Mutations in a nanobody against an actinomycete oxidoreductase C-terminal domain

The starting design was a 125-residue nanobody whose CDR3 lay along an exposed strand of the target, the C-terminal domain of an actinomycete oxidoreductase. All structures and binding changes here were computed, and none was measured in the lab.

Target: MSSPPARGPANWSYWYDSRIQFVGVPQADEIRVVWGSVDEHRFVALYRQGDRVTGALAVNGQREIMKYRMQIGRRTSWEEALEFAAKRNAAAPASA

Starting nanobody: QVQLVESGGGSVQAGGSLRLSCAASGSISSFKYLGWFRQAPGKEREGVAALNTGSGTTYYADSVKGRFTVSLDNAKNTVYLQMNSLKPEDTALYYCAAPKGNLSEPLAVLLYNYWGQGTQVTVSA

Modelled complex:
């Protein structure tokens, strides 16, 4: 929707085996991958504005991004979102 | 909207060198990162090199370390990719790109938002 991978004929089909989802607003001071692996095409990245999490991008991470959707709506602080991600990663270790 | 335009591509023999340039319509130093990416026929687009515009820190894919150098000339509003010791495996369409903000993963294709149209590099054996 708001985060196509690349322009041209490869936008959609380049990632045709991948589901790309975005929640919130795409403007950001910082974009940080907090779950999964970019190399494995399975990750969630959080979008920071000030001290708040204001957006999230998921690649093949539908269940994971839903956990951040509520936080974005509740205006969760950036630190709280990172702590949530860290606890989540400890309970379900990141891919190798 | 920001526009990025690559130039400097061409054909060279293996072992040769090329210098790519990327110009921006706005101030290029306002981006937190600038990155070079490439896509060979039938392959996924991949990160090649990136530069943090504030710290000057550079990042390289393992396949190009020691051969490629990314640099920024603020006065000319241009980022460069110096490619030395070129190999046939470096043949690809090369893209300049910029993200909307700071990045935890400077070579991650999907975190970049603004893209040029690409410049072709062909390295013959």
């Amino acid at each position: 929707m708001s985060s196509p991978p690349a322009r041209g004929p490869a936008n959609w089909s380049y990632w045709y085996d991948s589901r790309i989802q975005f929640v919130g607003v795409p403007q950001a001071d910082e974009i940080r991958v907090v779950w999964g692996s970019v190399d494995e095409h399975r990750f969630v990245a959080l979008y920071r504005q000030g001290d708040r999490v204001t957006g999230a991008l998921a690649v093949n991470g539908q269940r994971e991004i839903m956990k951040y959707r509520m936080q974005i709506g509740r205006r969760t602080s950036w630190e709280e979102a990172l702590e949530f991600a860290a606890k989540r990663n400890a309970a379900a270790p990141a891919s190798a | 909207q920001v526009q990025l335009v690559e130039s400097g591509g061409g054909s060279v023999q293996a072992g040769g060198s090329l210098r790519l340039s990327c110009a921006a319509s706005g101030s290029i130093s306002s981006f937190k990162y600038l990155g070079w990416f490439r896509q060979a026929p039938g392959k996924e687009r991949e990160g090649v090199a990136a530069l943090n515009t504030g710290s000057g820190t550079t990042y390289y894919a393992d396949s190009v370390k020691g051969r490629f150098t990314v640099s920024l000339d603020n006065a000319k509003n241009t980022v460069y990719l110096q490619m030395n010791s070129l190999k046939p495996e470096d043949t690809a369409l090369y893209y300049c790109a910029a993200p909307k903000g700071n990045l935890s993963e400077p070579l991650a294709v999907l975190l970049y938002n603004y893209w040029g149209q690409g410049t072709q590099v062909t390295v013959s054996a």

Numbering is sequential along each chain and follows no antibody scheme. The nanobody's Asn102 and Ser104 made backbone hydrogen bonds to the target strand at Asp29 and Ile31. Further along CDR3, Ala108 rested on the target's Val38, Leu110 on Trp15 and Phe43, and Leu111 on Ile31. In the framework, Glu44 and Trp115 hydrogen-bonded to the target's His41 and Arg7, respectively. All mutations below are in the nanobody.

Asn52Thr replaced a CDR2 residue that had no steady contact with the target. For this binder, the mutation was predicted to hinder binding. The variant had no reliable placement on the target, which the contacts do not explain.

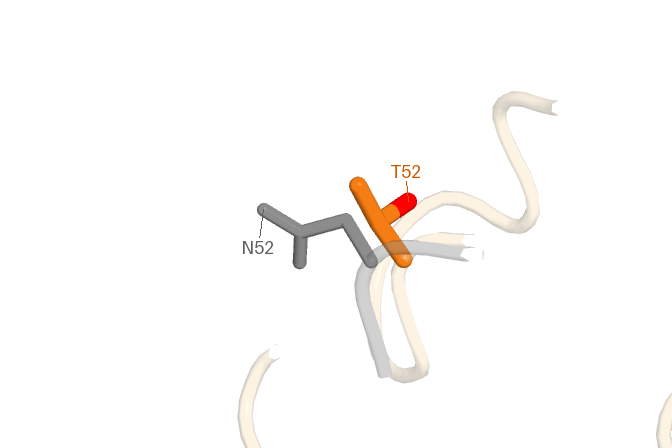
Asn52Thr, with no target residue near enough to draw; in close-ups the old side chain is gray, the new one orange and target residues blue. Here and below, any dashes link polar atoms that lie close in one sampled model; a bond that most other predictions lack is treated as absent in the text.

Lys100Arg + Ser104Ala changed two CDR3 residues. Lys100 grazed the target's Pro26, Gln27 and Ala28, while Ser104, besides pairing with Ile31, lay against Arg32 and hydrogen-bonded to the Val33 backbone. Once the pair was introduced, the modelled interaction weakened sharply, leaving no dependable binding mode. Alanine lacks serine's hydroxyl, so a lost bond to Val33 is a plausible cause, though the arginine may have contributed.

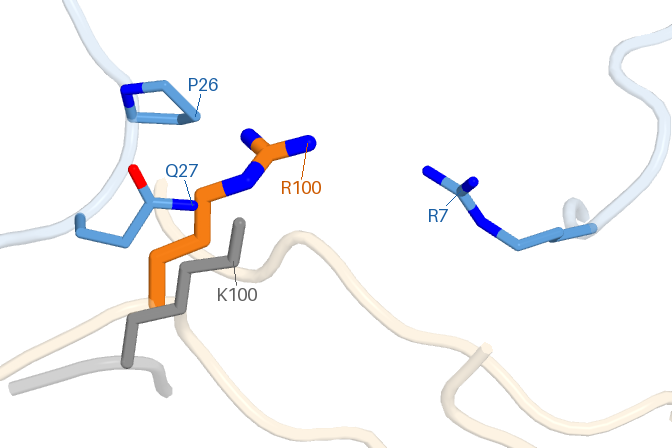
Lys100Arg beside the target's Arg7, Pro26 and Gln27.

Gly101Ala altered a residue that only brushed the target's Ala28 and Asp29. The variant's predicted engagement with the target intensified greatly, and it became the running best. Ala101 sat against Ala28, Asp29, Glu30 and Ile31. Its methyl group probably filled a small gap, and may also have steadied the loop just before the paired backbone.

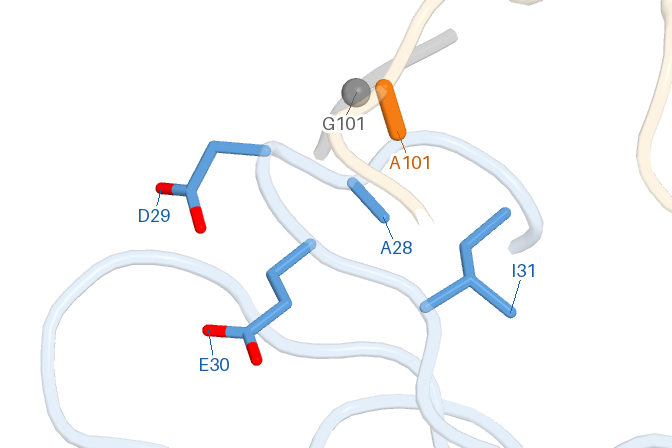
Gly101Ala beside the target's Ala28, Asp29, Glu30 and Ile31.

Asn102Ala + Leu111Phe changed a residue paired with the target's Asp29 and Ile31, and another that touched Ile31 alone. The predicted binding outlook was positive, and both mutations were carried forward. Ala102 kept the backbone bonds, which need no side-chain amide, and leaned on Glu30. Phe111 reached the target's Ile31, Val33, Phe43 and Ala45, while the nanobody shifted and its Glu105 lost a contact with Val38. Fuller coverage of that hydrophobic patch is an appealing explanation, but neither mutation was tried alone.

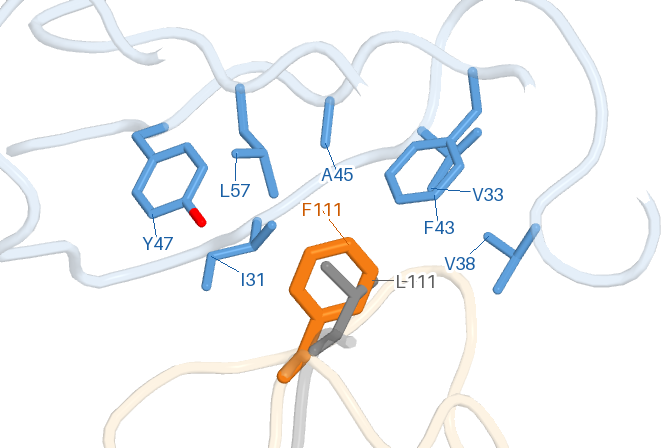
Leu111Phe among target residues including Ile31, Val33, Phe43 and Ala45.

Ala101Gly + Phe111Tyr altered the alanine lying on the target's Asp29 to Ile31 and the ring on the hydrophobic patch. Relative to the running best, computed binding deteriorated badly, and no convincing complex emerged. Removing the methyl presumably undid its earlier benefit, and the tyrosine hydroxyl may have been hard to accommodate among nonpolar side chains.

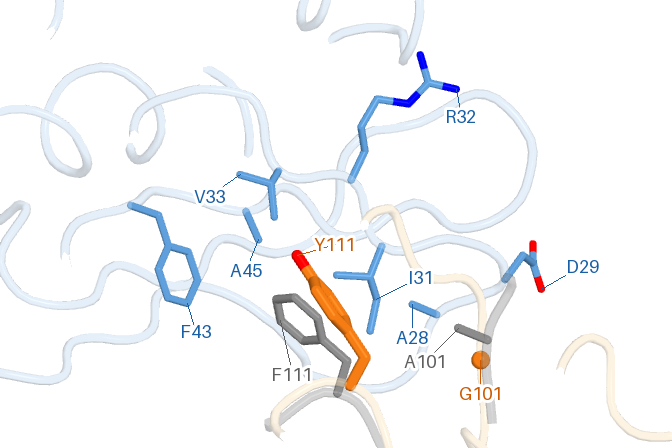
Ala101Gly + Phe111Tyr overlaid on the earlier pose, near the target's Asp29, Ile31, Val33 and Phe43.

Ala101Trp + Ala108Trp enlarged two small residues, one against the target strand and one against Val38. The variant was predicted to bind the target much worse. Its placement was uncertain, perhaps because one or both sites had no room for an indole ring.

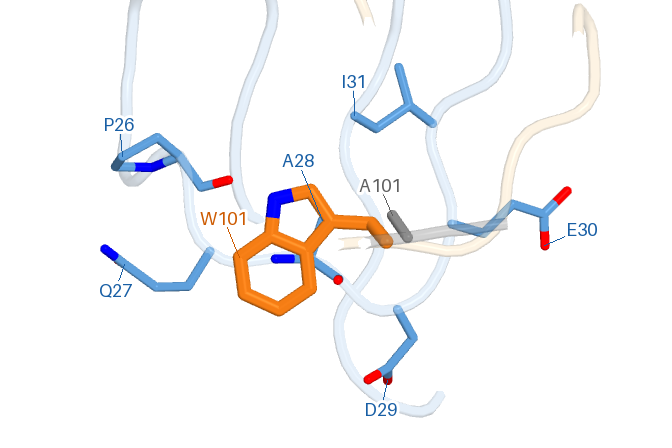
Ala101Trp overlaid on the earlier pose, beside the target's Pro26 through Ile31.

Ser104Asp + Glu105Leu replaced the serine bonded to the target's Ile31 and Val33 and the glutamate resting on Val33. For this binder, the pair was expected to hinder binding severely, and it gave no trustworthy pose. Aspartate normally cannot donate a hydrogen bond as serine does, which may have mattered, but the leucine's share is unknown.

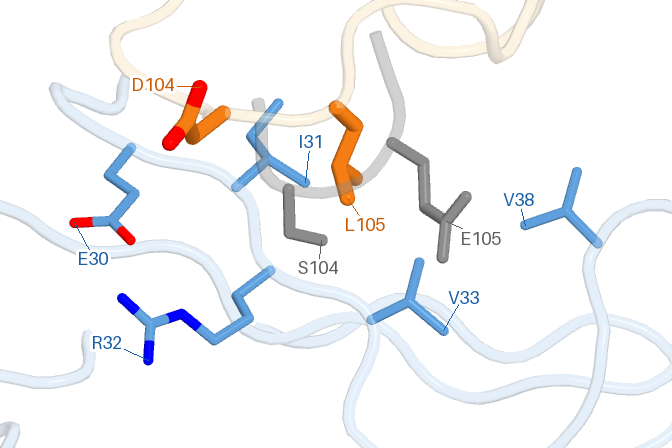
Ser104Asp + Glu105Leu overlaid on the earlier pose, near the target's Ile31, Arg32, Val33 and Val38.

Ala102Pro + Leu110Ile changed a strand-pairing residue and a leucine that by then touched the target's Trp15, Phe43 and Leu57. Once these were introduced, the predicted interaction weakened greatly. Ile110 kept those contacts and added Pro5, and the nanobody's Gln39 reached the target's Ala10. Pro102, however, lost the bond to Asp29 and the contact with Glu30. Proline has no backbone NH to donate, making it the likelier cause.

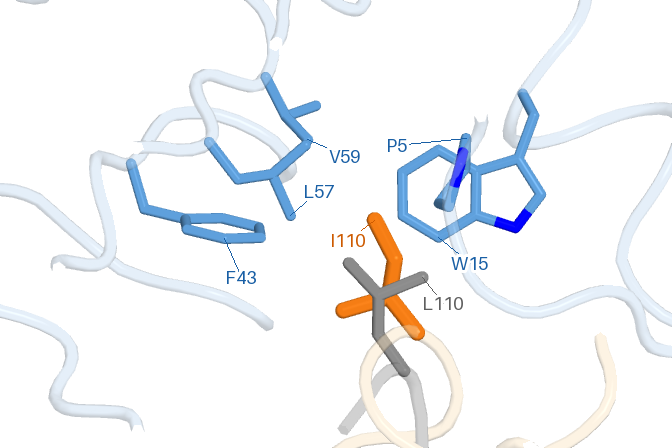
Leu110Ile among the target's Pro5, Trp15, Phe43, Leu57 and Val59.

Ala101Met + Ser104Arg put long side chains at two positions pressed against the target strand, between Asp29 and Val33. The variant's modelled engagement faded markedly, with no well-defined complex. Either residue could have crowded the strand, and the arginine may also have been repelled by the target's Arg32.

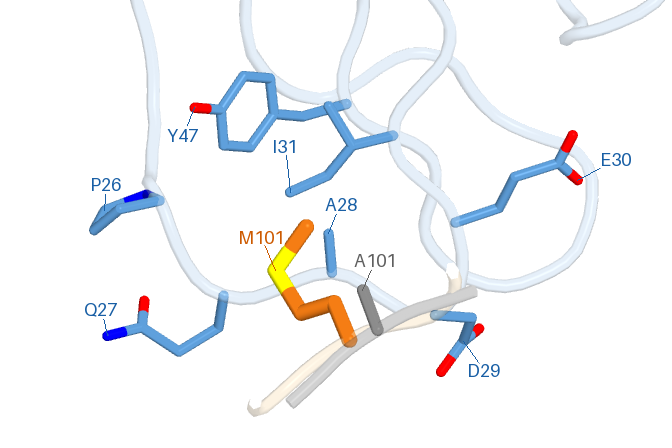
Ala101Met overlaid on the earlier pose, near the target's Pro26 through Ile31 and Tyr47.

Ser104Ile changed only the serine in contact with the target's Ile31, Arg32 and Val33. The computed binding outlook was strongly negative, and the nanobody found no reliable position. This single mutation showed that the site was sensitive by itself. Together with the alanine, aspartate and arginine variants, it suggested a need for a small hydrogen-bond donor.

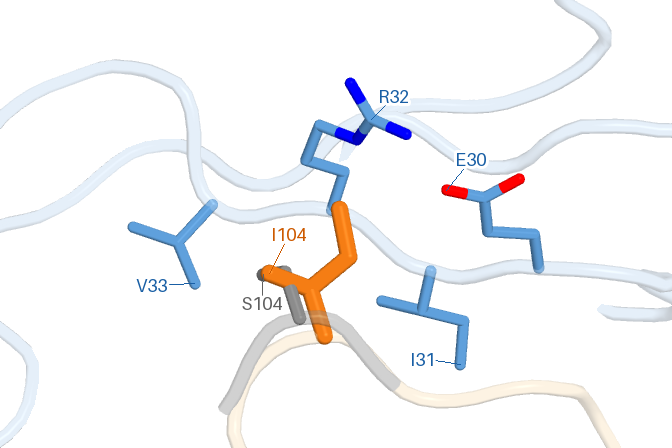
Ser104Ile overlaid on the earlier pose, beside the target's Glu30 through Val33.

Lys100Arg + Leu103Val changed a lysine skimming the target's Ala28 and a leucine lying on Ile31. Relative to the running best, predicted binding deteriorated. Arg100 made no steady contact and Val103 only grazed Ile31. Valine was probably too short to cover that residue, although the arginine's effect was not separated.

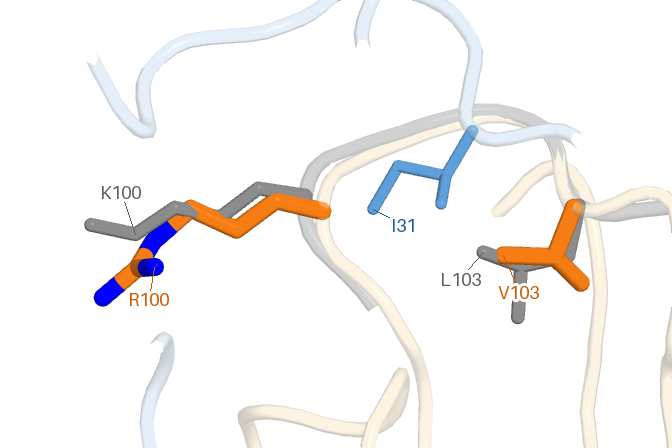
Lys100Arg + Leu103Val, with the target's Ile31.

Ala101Leu + Leu110Ser enlarged the alanine on the target strand and shortened the leucine on Trp15, Phe43 and Leu57. The variant was computed to bind the target far worse and had no credible pose. Leucine may have been too bulky at 101, and a small polar serine at 110 would be a poor partner for aromatic rings.

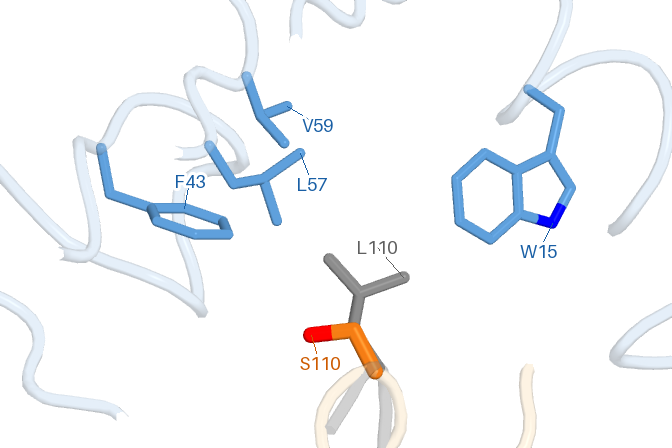
Leu110Ser overlaid on the earlier pose, near the target's Trp15, Phe43, Leu57 and Val59.

Ser104Trp + Phe111Tyr replaced the serine on the target strand and the ring on Ile31, Val33, Phe43 and Ala45. For this binder, the combination was predicted to hinder binding heavily, leaving the pose in doubt. Tryptophan's bulk at 104 could account for that, so the result said little about tyrosine, which again appeared alongside another suspect mutation.

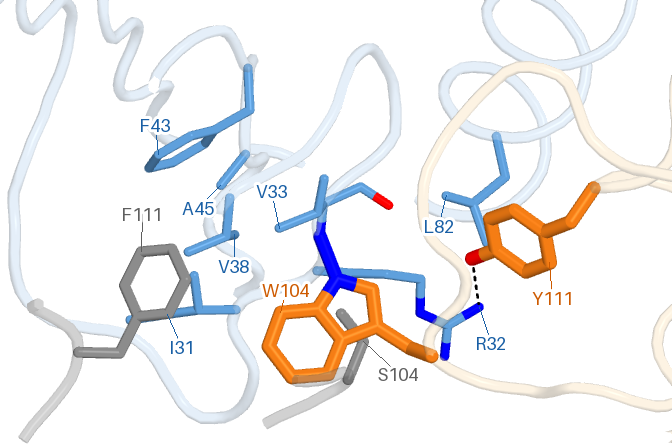
Ser104Trp + Phe111Tyr near target residues including Ile31, Arg32, Val33 and Phe43.

Tyr33Leu + Leu110Ile changed a CDR1 residue with no steady target contact and the leucine on the target's Trp15, Phe43 and Leu57. Once the pair was introduced, the modelled interaction strengthened, and this variant became the running best. The nanobody's Leu33 stayed clear of the target, while Ile110 kept Trp15 and Phe43 but no longer touched Leu57. These contacts do not explain the gain, and either mutation could be responsible.

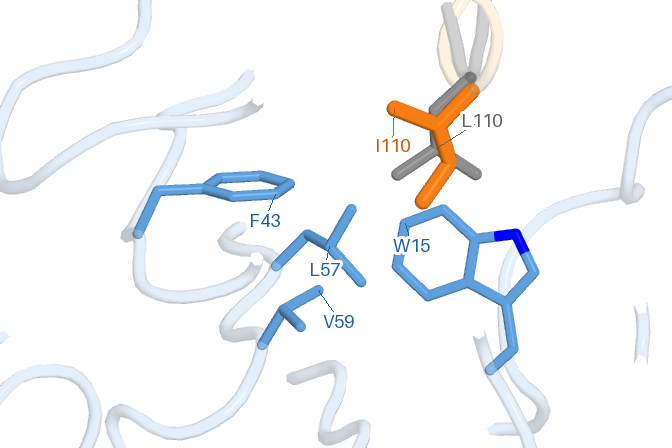
Leu110Ile beside the target's Trp15, Phe43, Leu57 and Val59.

Leu103Ala + Ala108Phe trimmed the residue on the target's Ile31 and enlarged the one on Val38. The variant's predicted engagement faded steeply, and its placement was unreliable. Lost cover over Ile31 would fit the earlier valine variant, and crowding at Val38 would fit the earlier tryptophan one, but neither effect was isolated.

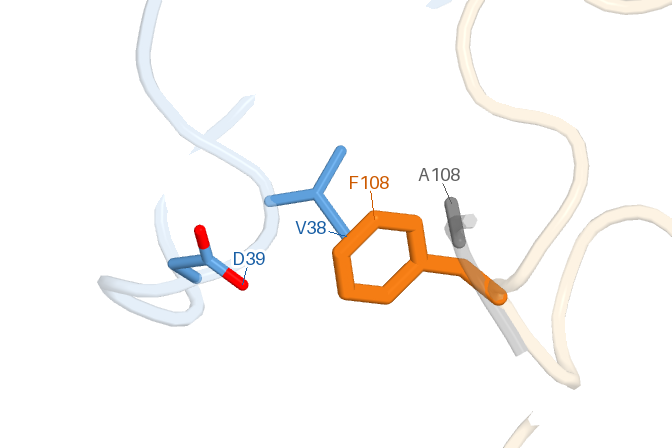
Ala108Phe beside the target's Val38 and Asp39.

Ala102Pro + Val109Ala changed the residue paired with the target's Asp29 and Ile31 and a valine with no steady target contact. The predicted binding outlook was very negative. Ala109 made no steady contact either, and Pro102 again kept only the bond to Ile31. The same loss with two different accompanying mutations pointed to the missing backbone NH.

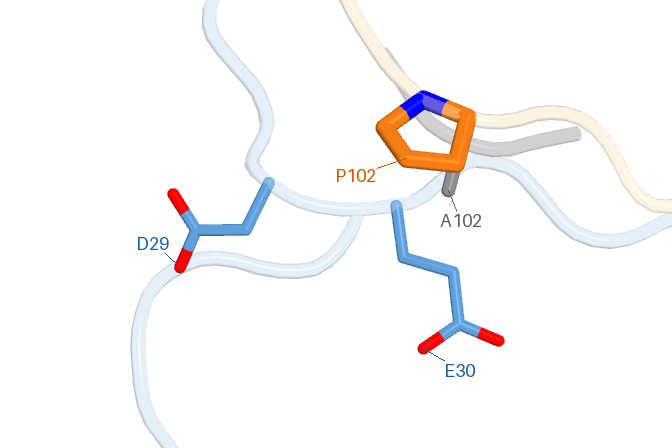
Ala102Pro beside the target's Asp29 and Glu30.

The best design overall carried Tyr33Leu + Gly101Ala + Asn102Ala + Leu110Ile + Leu111Phe. It was predicted to bind far better than the starting design, and its interface was modelled with confidence.

Final nanobody: QVQLVESGGGSVQAGGSLRLSCAASGSISSFKLLGWFRQAPGKEREGVAALNTGSGTTYYADSVKGRFTVSLDNAKNTVYLQMNSLKPEDTALYYCAAPKAALSEPLAVIFYNYWGQGTQVTVSA

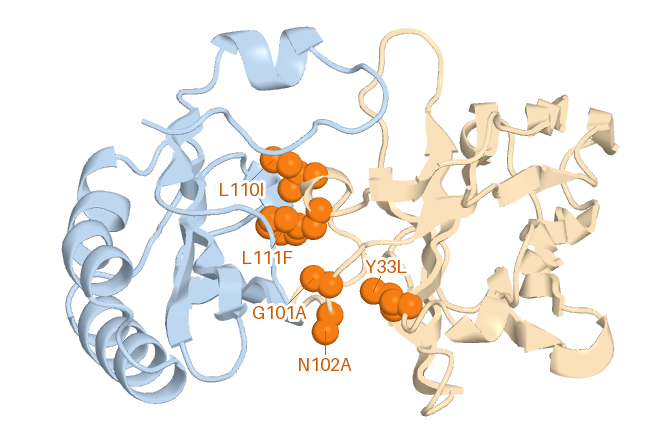
The final complex, with the target pale blue, the nanobody pale orange and side chains that differ from the start as orange spheres.

Against this target, the predictions favored a CDR3 whose backbone at 102 and 104 pairs with the strand at Asp29 and Ile31. The clearest side-chain preferences were alanine at 101, snug against that strand, and serine at 104, bonded to the Val33 backbone. Alanine sufficed at 102. Evidence from combined mutations favored leucine at 103 over Ile31, a small residue at 108 against Val38, isoleucine or leucine at 110 on Trp15 and Phe43, and phenylalanine at 111 across Ile31, Val33, Phe43 and Ala45. The framework's Gln39, Glu44, Arg45 and Trp115 added contacts around the target's Gly8 to Tyr14 and His41, but were never varied.

The predictions argued against proline at 102, glycine at 101 and every replacement tried for Ser104. More tentatively, they disfavored bulk at 101 or 108, a shorter side chain at 103, arginine at 100 and polar groups at 110 or 111.